# Nanobody substitutions against a DUF6966 domain-containing protein

The target was a DUF6966 domain-containing protein from Mycobacterium avium complex.

Target sequence: MKDDAQMCTAESGNGNANTDNDLEVPADLLGVLDELIDKLPTFDTGTGCQRWVTWLARSRQRIARGDPHGIDELLSAYGGMGSFNDLELNDDLDRLRSRARQIARRTKRELDARDHE

Starting nanobody, numbered sequentially along the chain: QVQLVESGGGLVQAGDSLTLSCAASGRTSSLDEVGWFRQHPGKEREFVASIVLFIDTTYYADSVKGRFTISRDDVKNMVYLQMNSLKPEDTAVYYCAAALRFSPSTAASAFDYWGQGTQVTVSS

This is the structural model for those sequences.
């Protein structure tokens, strides 16, 4: 697998600068993102939807390694016109999209509250 | 800094095939995406095809899907655009372009580095 070579299963210690982070990894969010990444390509084969799947996959990777910028990246997908929110999805995918946003917003609030002390 | 140099353009007849090449040099390991745009006379650059390097996935504009194929050679730092079944409507200046960071948008503004362009002319 080509990689930023940052280990998905890295134990603490050796050399992954991206594992020194403030994010407790939200397993529920990763699960929702996995469902979206799995189901969206079979739902919509258009280039626009497929490029959103790539965006979600990059965000998921960053979140999984505990990088809080992955949360900011994911949330930026939900901006106004032309965003991920504008894709016409079936009910199940729409629920997954909304759930991901909900969890990411909650995670962001928790991160901001900790930084605020 | 990344430099991109296109080659392979020329004059061909409708129905012909042509392969464009893009040689990349410099800090190419930092790139997320490399692809091709084209510019018809008097129009904005439009997306043609790309390859996302960290997952090796390709994308195509609807107008070229099934006729064009993008590929890469990581050893040579080359990206290729194989163009089959060329039409007069494919006549344009073709640009190699690269992005430091992947964006869901295929707008030209999402790409950071550009070649000088190579002319492809398809006569009927």
């Amino acid at each position: 697998m080509k990689d930023d070579a940052q280990m998905c299963t890295a134990e603490s210690g050796n050399g992954n600068a991206n594992t020194d982070n403030d994010l407790e990894v939200p397993a529920d969010l990763l699960g929702v993102l996995d469902e979206l990444i799995d189901k969206l390509p079979t739902f919509d084969t258009g280039t626009g939807c497929q490029r959103w799947v790539t965006w979600l996959a990059r965000s998921r990777q960053r979140i999984a390694r505990g990088d809080p910028h992955g949360i900011d990246e994911l949330l930026s997908a939900y901006g106004g016109m032309g965003s991920f929110n504008d894709l016409e999805l079936n009910d199940d995918l729409d629920r997954l999209r909304s759930r991901a946003r909900q969890i990411a917003r909650r995670t962001k609030r928790e991160l901001d509250a900790r930084d605020h002390e | 800094q990344v430099q991109l140099v296109e080659s392979g353009g020329g004059l061909v007849q409708a129905g012909d095939s042509l392969t464009l090449s893009c040689a990349a040099s410099g800090r190419t390991s930092s790139l997320d995406e490399v692809g091709w745009f084209r510019q018809h006379p008097g129009k904005e650059r439009e997306f043609v095809a790309s390859i996302v390097l960290f997952i090796d996935t390709t994308y195509y504009a609807d107008s070229v899907k099934g006729r064009f194929t993008i590929s890469r050679d990581d050893v040579k730092n080359m990206v290729y655009l194989q163009m089959n079944s060329l039409k007069p409507e494919d006549t344009a200046v073709y640009y190699c372009a690269a992005a430091l960071r992947f964006s869901p948008s295929t707008a030209a503004s999402a790409f950071d580095y550009w070649g000088q362009g190579t002319q492809v002319t398809v006569s009927s």

Every structure and binding outcome described here was predicted computationally, not measured.

## Ser50 to Asp, Phe102 to Val, Ser103 to Asn, Pro104 to Asp

The binder's Ser50 and the backbones of Ser103 and Pro104 hydrogen-bonded to target Arg51. Binder Phe102 packed against target Arg51, Thr54 and Trp55, and Pro104 against target Trp52 and Trp55.

Following these substitutions, the complex was predicted to be less stable, and the starting design remained the running best. No reliable pose emerged. Shrinking the phenylalanine and putting a charge beside the tryptophans may both have cost hydrophobic packing.

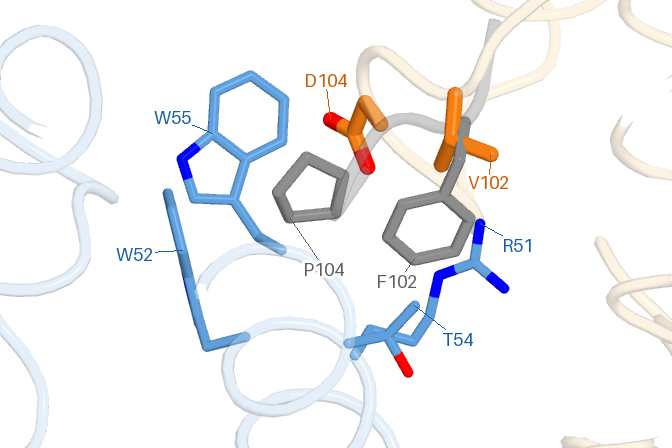
Pro104 to Asp and Phe102 to Val, overlaid on the earlier pose, with old side chains gray, new ones orange and target Arg51, Trp52, Thr54 and Trp55 blue. Throughout, dashed lines are the polar contacts of just the one model drawn; the discussion ignores those that don't recur across predictions.

## Asp32 to Tyr, Tyr59 to Gln, Phe102 to Leu, Ser103 to Arg

Binder Asp32 formed a salt bridge with target Arg58. Binder Tyr59 lay against target Thr47, Gln50 and Arg51, hydrogen-bonding to Thr54 and the Gln50 backbone. Binder Phe102 and Ser103 both met target Arg51.

For this mutant, predicted binding was lower. It could not be placed confidently, perhaps because it gave up an acid and two aromatic rings while bringing positive charge toward an arginine.

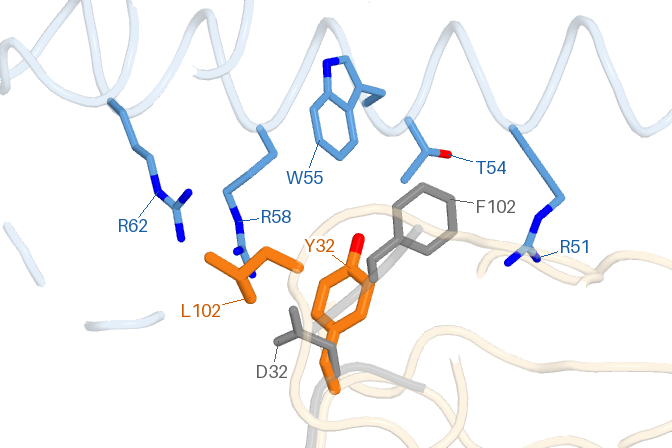
Phe102 to Leu and Asp32 to Tyr, overlaid on the earlier pose near target Arg51, Trp55 and Arg58.

## Asp32 to Glu

Binder Asp32, in CDR1, paired with Arg58 on a target helix.

With glutamate there, the modelled interaction was essentially undisturbed, and aspartate stayed. Glu32 made the same salt bridge, suggesting that the site accepted either length of acidic side chain.

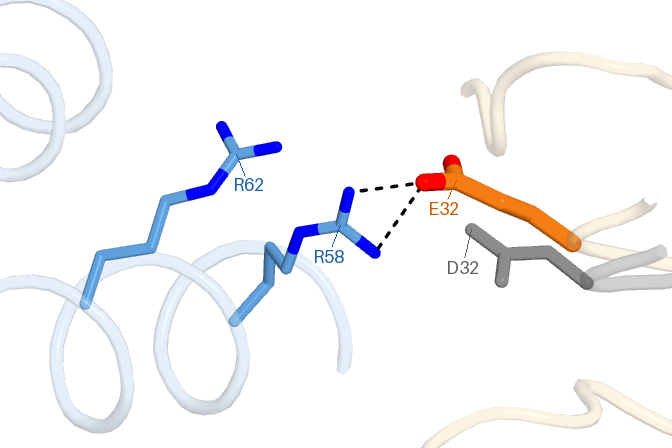
Asp32 to Glu beside target Arg58 and Arg62.

## Glu33 to Gln, Pro104 to Ser

Binder Glu33 formed a salt bridge with target Arg51, while binder Pro104 rested against target Trp52 and Trp55.

Following this pair, the computed complex was less stable, so neither was kept. The pose was uncertain. Glutamine lacks glutamate's charge and serine lacks proline's rigid, nonpolar ring, so either could have been responsible.

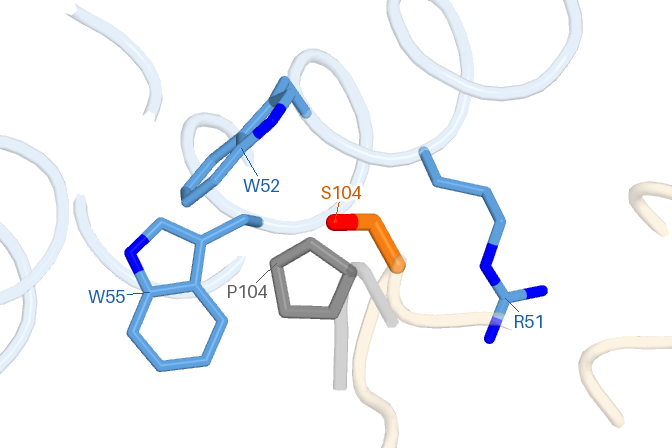
Pro104 to Ser, overlaid on the earlier pose near target Arg51, Trp52 and Trp55.

## Ser105 to Tyr

Binder Ser105, in CDR3, only grazed target Arg51.

For Ser105 to Tyr, predicted binding was higher, and this mutant became the running best. The tyrosine packed against target Trp52, and binder Lys65 gained a hydrogen bond to the backbone of target Thr45. The ring probably covered aromatic surface beyond serine's reach.

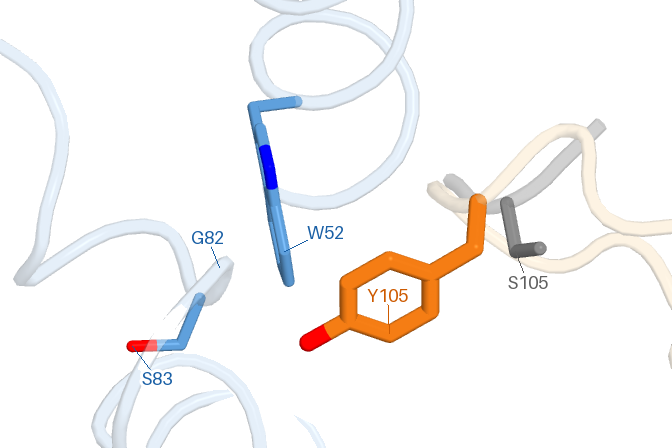
Ser105 to Tyr with target Trp52, Gly82 and Ser83.

## Phe54 to Ser

Binder Phe54, in CDR2, lay against target Thr54 and Arg58.

Due to this substitution, the modelled interaction was reinforced, and Ser54 joined Tyr105 in the running best. The serine hydrogen-bonded to target Arg58. Binder Tyr105 gained packing with target Gly82, while binder Ile55 lost its packing with target Thr54. A small hydroxyl side chain may have suited this polar patch better than a bulky ring.

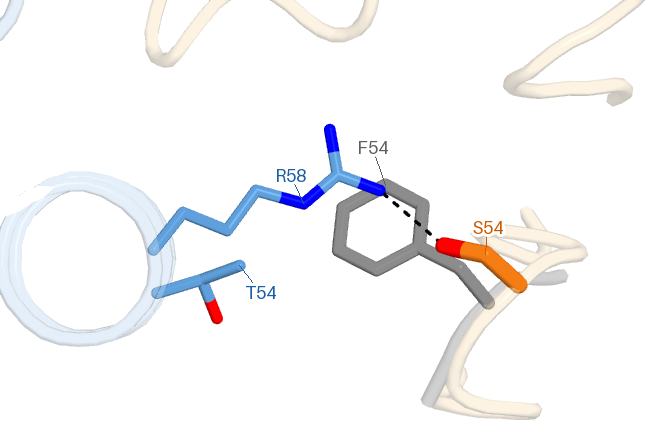
Phe54 to Ser beside target Thr54 and Arg58.

## Ser50 to Tyr

Binder Ser50, in CDR2, hydrogen-bonded to target Arg51.

Following Ser50 to Tyr, the predicted complex was far less stable, and serine was retained. No dependable pose was found. Tyrosine also carries a hydroxyl, but its ring probably could not fit among the residues already surrounding that arginine.

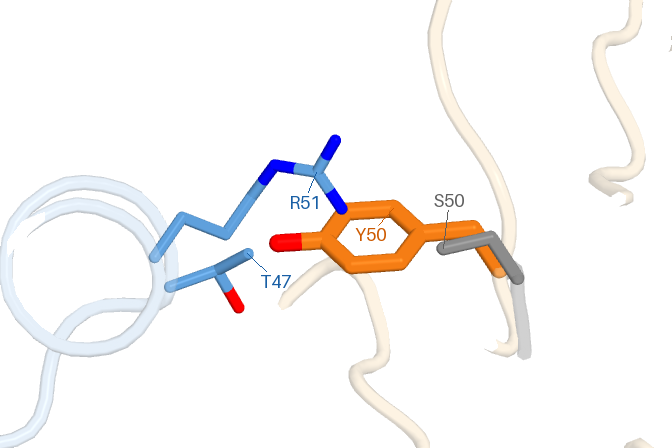
Ser50 to Tyr, overlaid on the earlier pose near target Thr47 and Arg51.

## Tyr59 to Ser

Binder Tyr59, in CDR2, spanned target Thr47, Gln50 and Arg51 and hydrogen-bonded to Thr54.

For Tyr59 to Ser, computed binding was lower, so tyrosine stayed. Serine merely brushed target Gln50, Arg51 and Thr54, and binder Tyr105 lost its packing with target Ser83. New packing by binder Phe47, Val52 and Ile55 apparently could not replace a ring that both covered the helix and delivered a hydroxyl to it.

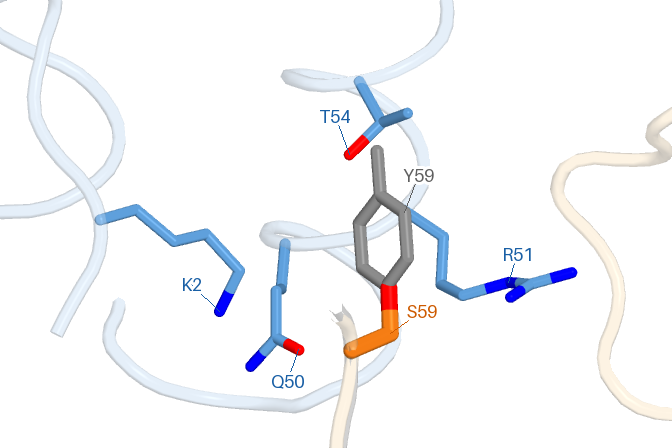
Tyr59 to Ser near target Gln50, Arg51 and Thr54, with the earlier binder overlaid on the new pose.

## Ser54 to Thr, Tyr59 to Lys, Phe102 to Ile, Pro104 to Asn

Binder Ser54 hydrogen-bonded to target Arg58, while binder Tyr59, Phe102 and Pro104 covered the target helix from Thr47 to Trp55.

Due to these substitutions, the predicted interaction was severely undermined, and none was kept. The mutant had no trustworthy pose. Losing three rings probably stripped away much of the packing, and lysine may have repelled target Arg51.

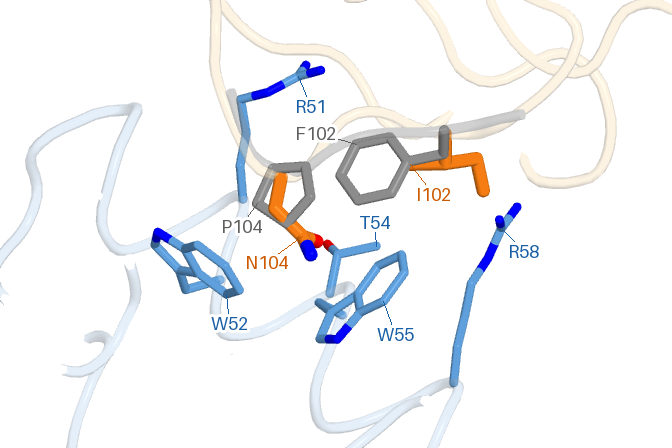
Phe102 to Ile and Pro104 to Asn, overlaid on the earlier pose near target Arg51, Trp52 and Trp55.

## Ser54 to Gly, Phe102 to Tyr, Ser103 to Asp, Pro104 to Ile

Binder Ser54 engaged target Arg58, and the CDR3 stretch from Phe102 to Pro104 met target Arg51, Trp52, Thr54 and Trp55.

Following these substitutions, the modelled complex was much less stable, leaving the running best unchanged. Binder Tyr102 added hydrogen bonds to target Arg51, and Asp103 and Ile104 kept the backbone bonds to it. However, binder Gly54 lost target Arg58, and Ile104 lost Trp55. The pose shifted, breaking the bonds from binder Ser50 to target Arg51 and from the binder's Tyr60 backbone to target Thr47. The local gains seemingly came at the expense of overall fit.

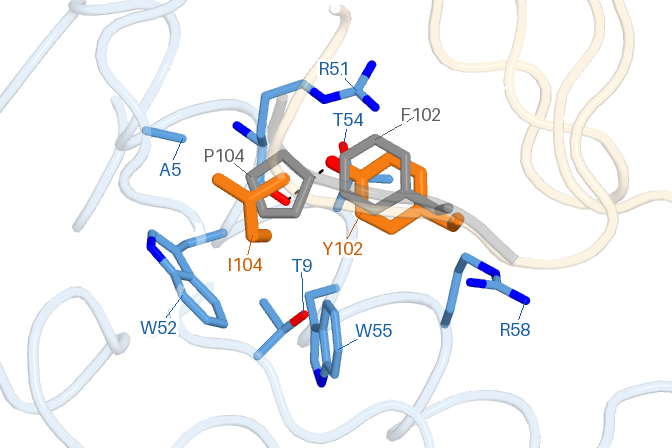
Phe102 to Tyr and Pro104 to Ile near target Arg51, Trp52 and Trp55, with the earlier binder overlaid on the new pose.

## Ser29 to Asp, Ala110 to Glu

Neither binder Ser29, in CDR1, nor Ala110, in CDR3, touched the target consistently.

For this pair, predicted binding was higher, and both entered the running best. Neither acid made a lasting contact, so contacts did not explain the gain. Longer-range attraction to the target's arginine-rich face was one possibility.

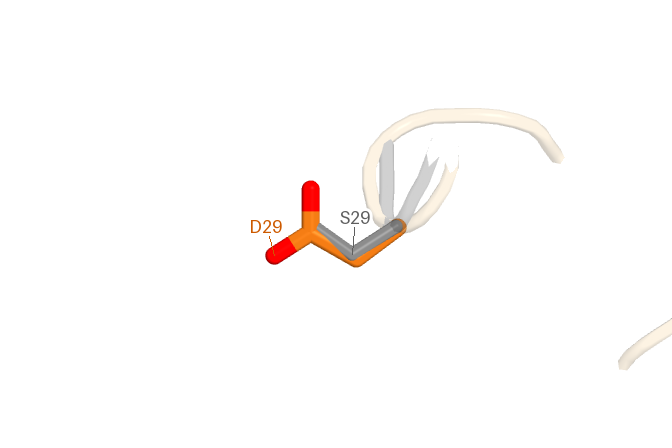
Ser29 to Asp, with the earlier binder overlaid on the new pose and no target residue near enough to draw.

## Val52 to Ile, Asp56 to Asn, Thr57 to Leu, Ala108 to Glu

Binder Val52 lightly touched target Arg58, whereas binder Asp56, Thr57 and Ala108 had no persistent contacts.

Due to these substitutions, the computed interaction was reinforced, and all four joined the running best. Binder Ile52 grazed target Thr54 and Arg58, and Leu57 grazed Thr54, while binder Asn56 and Glu108 stayed clear. Binder Ser54 lost its hydrogen bond to target Arg58, which was apparently dispensable. These faint contacts offered no clear explanation, and no single substitution could be credited.

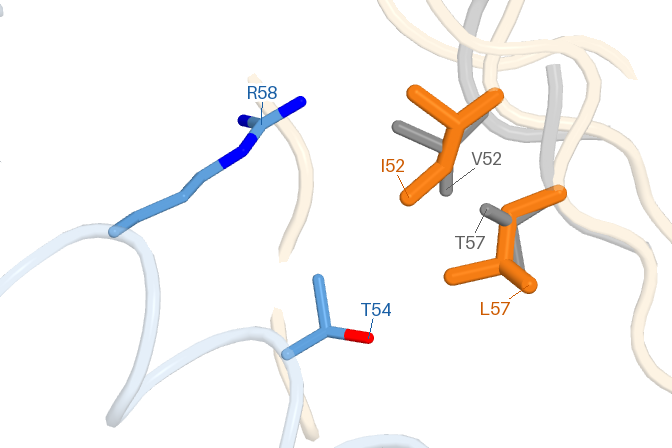
Thr57 to Leu and Val52 to Ile near target Thr54 and Arg58, with the earlier binder overlaid on the new pose.

## Leu57 to Tyr, Thr106 to Pro

Binder Leu57 skimmed target Thr54, and binder Thr106 packed against target Arg51.

Following this pair, the predicted complex was far less stable, and both were discarded. The new residues made the same contacts, leaving the drop unexplained, although proline might have strained CDR3.

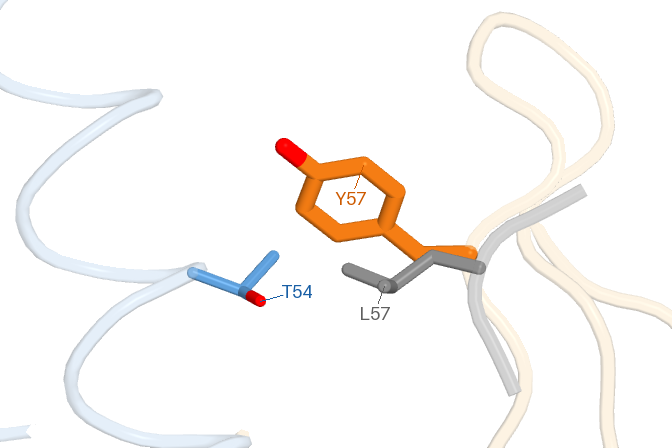
Leu57 to Tyr beside target Thr54.

## Tyr59 to Ile

Binder Tyr59 still covered target Thr47, Gln50 and Arg51 and hydrogen-bonded to Thr54.

For Tyr59 to Ile, modelled binding was much lower, and tyrosine remained. Isoleucine kept the packing but could not make the hydrogen bond. The pose shifted, and although binder Phe47, Ile52 and Ile55 gained packing, Ser50 and the Pro104 backbone lost their bonds to target Arg51. Together with the serine mutant, this suggested that both tyrosine's ring and its hydroxyl helped position the binder.

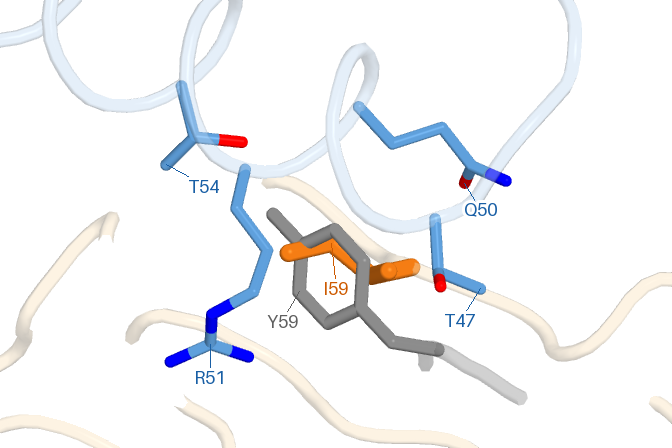
Tyr59 to Ile with target Thr47, Gln50, Arg51 and Thr54.

## Leu53 to Ala, Tyr59 to Ile

Binder Leu53 made no regular target contact, while Tyr59 packed along the helix and bonded to target Thr54.

Due to this pair, the predicted interaction was undermined, and neither was adopted. Binder Ile59 again packed without hydrogen-bonding. The shifted pose lost the same bonds to target Arg51, plus the binder's Tyr60 backbone bond to target Thr47. Binder Ala53 remained out of contact, so it was unclear why the drop was milder than with isoleucine alone.

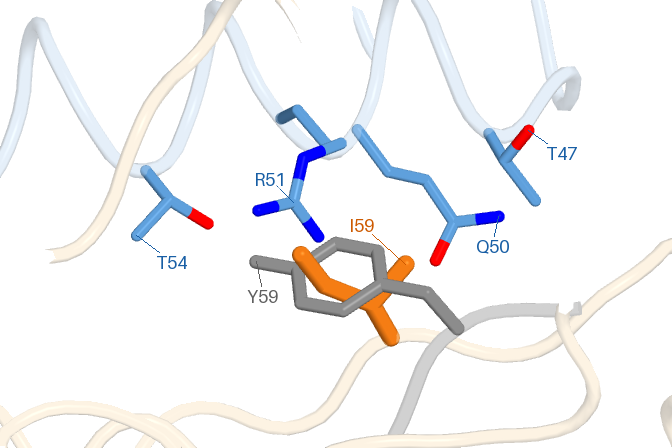
Tyr59 to Ile in the double mutant, with target Thr47, Gln50, Arg51 and Thr54.

## Ala107 to Thr

Binder Ala107, in CDR3, had no sustained contact with the target.

Following Ala107 to Thr, the computed complex was about equally stable, and alanine stayed. Threonine also remained clear of the target, which probably explained the tolerance.

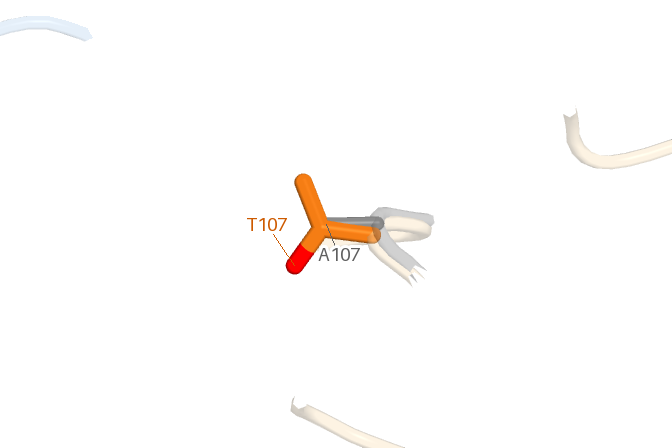
Ala107 to Thr, with no target residue near enough to draw.

## Asp32 to Tyr, Arg101 to Asn, Phe102 to Leu, Thr106 to Pro

Binder Asp32 paired with target Arg58. Binder Arg101 formed a salt bridge with target Glu73, despite lying near the like-charged Arg62. Binder Phe102 packed against target Arg51 and Thr54, and binder Thr106 against Arg51.

For this mutant, predicted binding was far lower, and the running best stood. No convincing pose emerged. Removing both salt bridges plausibly outweighed any relief of repulsion, though the altered CDR3 packing could also have contributed.

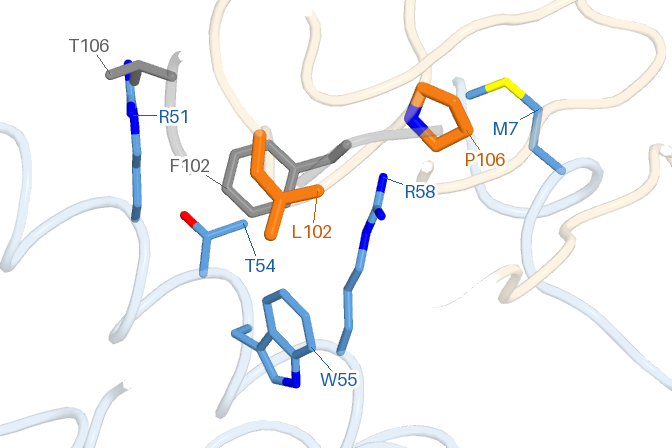
Phe102 to Leu and Thr106 to Pro near target Arg51, Thr54 and Trp55.

## Asp29 to Tyr, Asp32 to Asn, Ser103 to Ala, Tyr105 to Lys

Binder Asp29 had no steady partner, Asp32 paired with target Arg58, and the binder's Ser103 backbone bonded to target Arg51. Binder Tyr105 packed against target Trp52 and Ser83.

Due to these substitutions, the modelled interaction was greatly undermined, and none was kept. The binder adopted a different pose, with Tyr29 and Asn32 out of contact. Its Ala103 only brushed target Arg51, and its Lys105 grazed target Thr47, Gly48 and Arg51. Lost aromatic packing and a more positive charge facing the arginines were plausible causes.

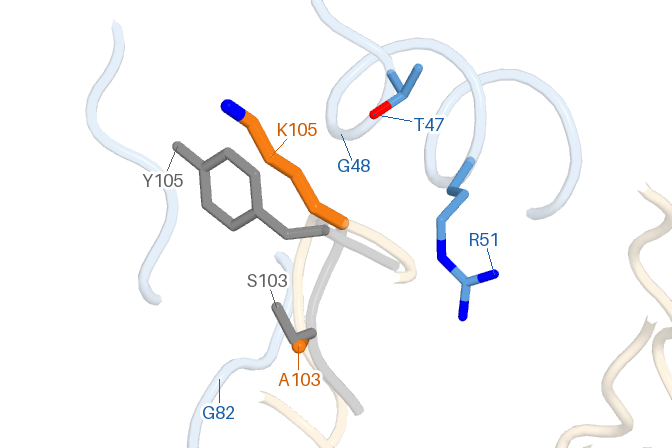
Tyr105 to Lys and Ser103 to Ala near target Thr47, Gly48 and Arg51, with the earlier binder overlaid on the new pose.

## The final design

The best design overall carried Ser29 to Asp, Val52 to Ile, Phe54 to Ser, Asp56 to Asn, Thr57 to Leu, Ser105 to Tyr, Ala108 to Glu and Ala110 to Glu. It was predicted to bind far better than the starting design, with moderate confidence in its interface.

Final sequence: QVQLVESGGGLVQAGDSLTLSCAASGRTDSLDEVGWFRQHPGKEREFVASIILSINLTYYADSVKGRFTISRDDVKNMVYLQMNSLKPEDTAVYYCAAALRFSPYTAESEFDYWGQGTQVTVSS

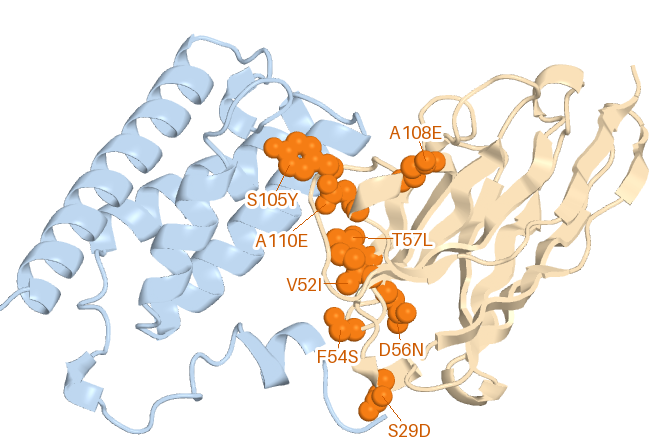
The whole final complex, with the target pale blue, the binder pale orange and side chains that differ from the start as orange spheres.

## What this target wants from a binder

The predictions favored a binder built around target Arg51, held by binder Glu33, a small Ser50 and the backbones of Ser103 and Pro104, with Phe102 and Thr106 packed alongside. Nearby, they favored an acid at binder position 32 for target Arg58, tyrosine at 59 for the helix from Thr47 to Thr54, and serine over phenylalanine at binder position 54. Binder Pro104 and Tyr105 supplied rings for the target's tryptophans. At the edges, binder Tyr60, Lys65 and Arg101 made polar contacts with target Thr47, Thr45 and Glu73, respectively.

The clearest things to avoid, by prediction, were bulk at binder position 50 and serine or isoleucine at 59. Mutants that neutralized Asp32 or Glu33, or replaced Phe102 or Pro104, also fared worse, but always carried other substitutions, so the case for each of those residues was less certain.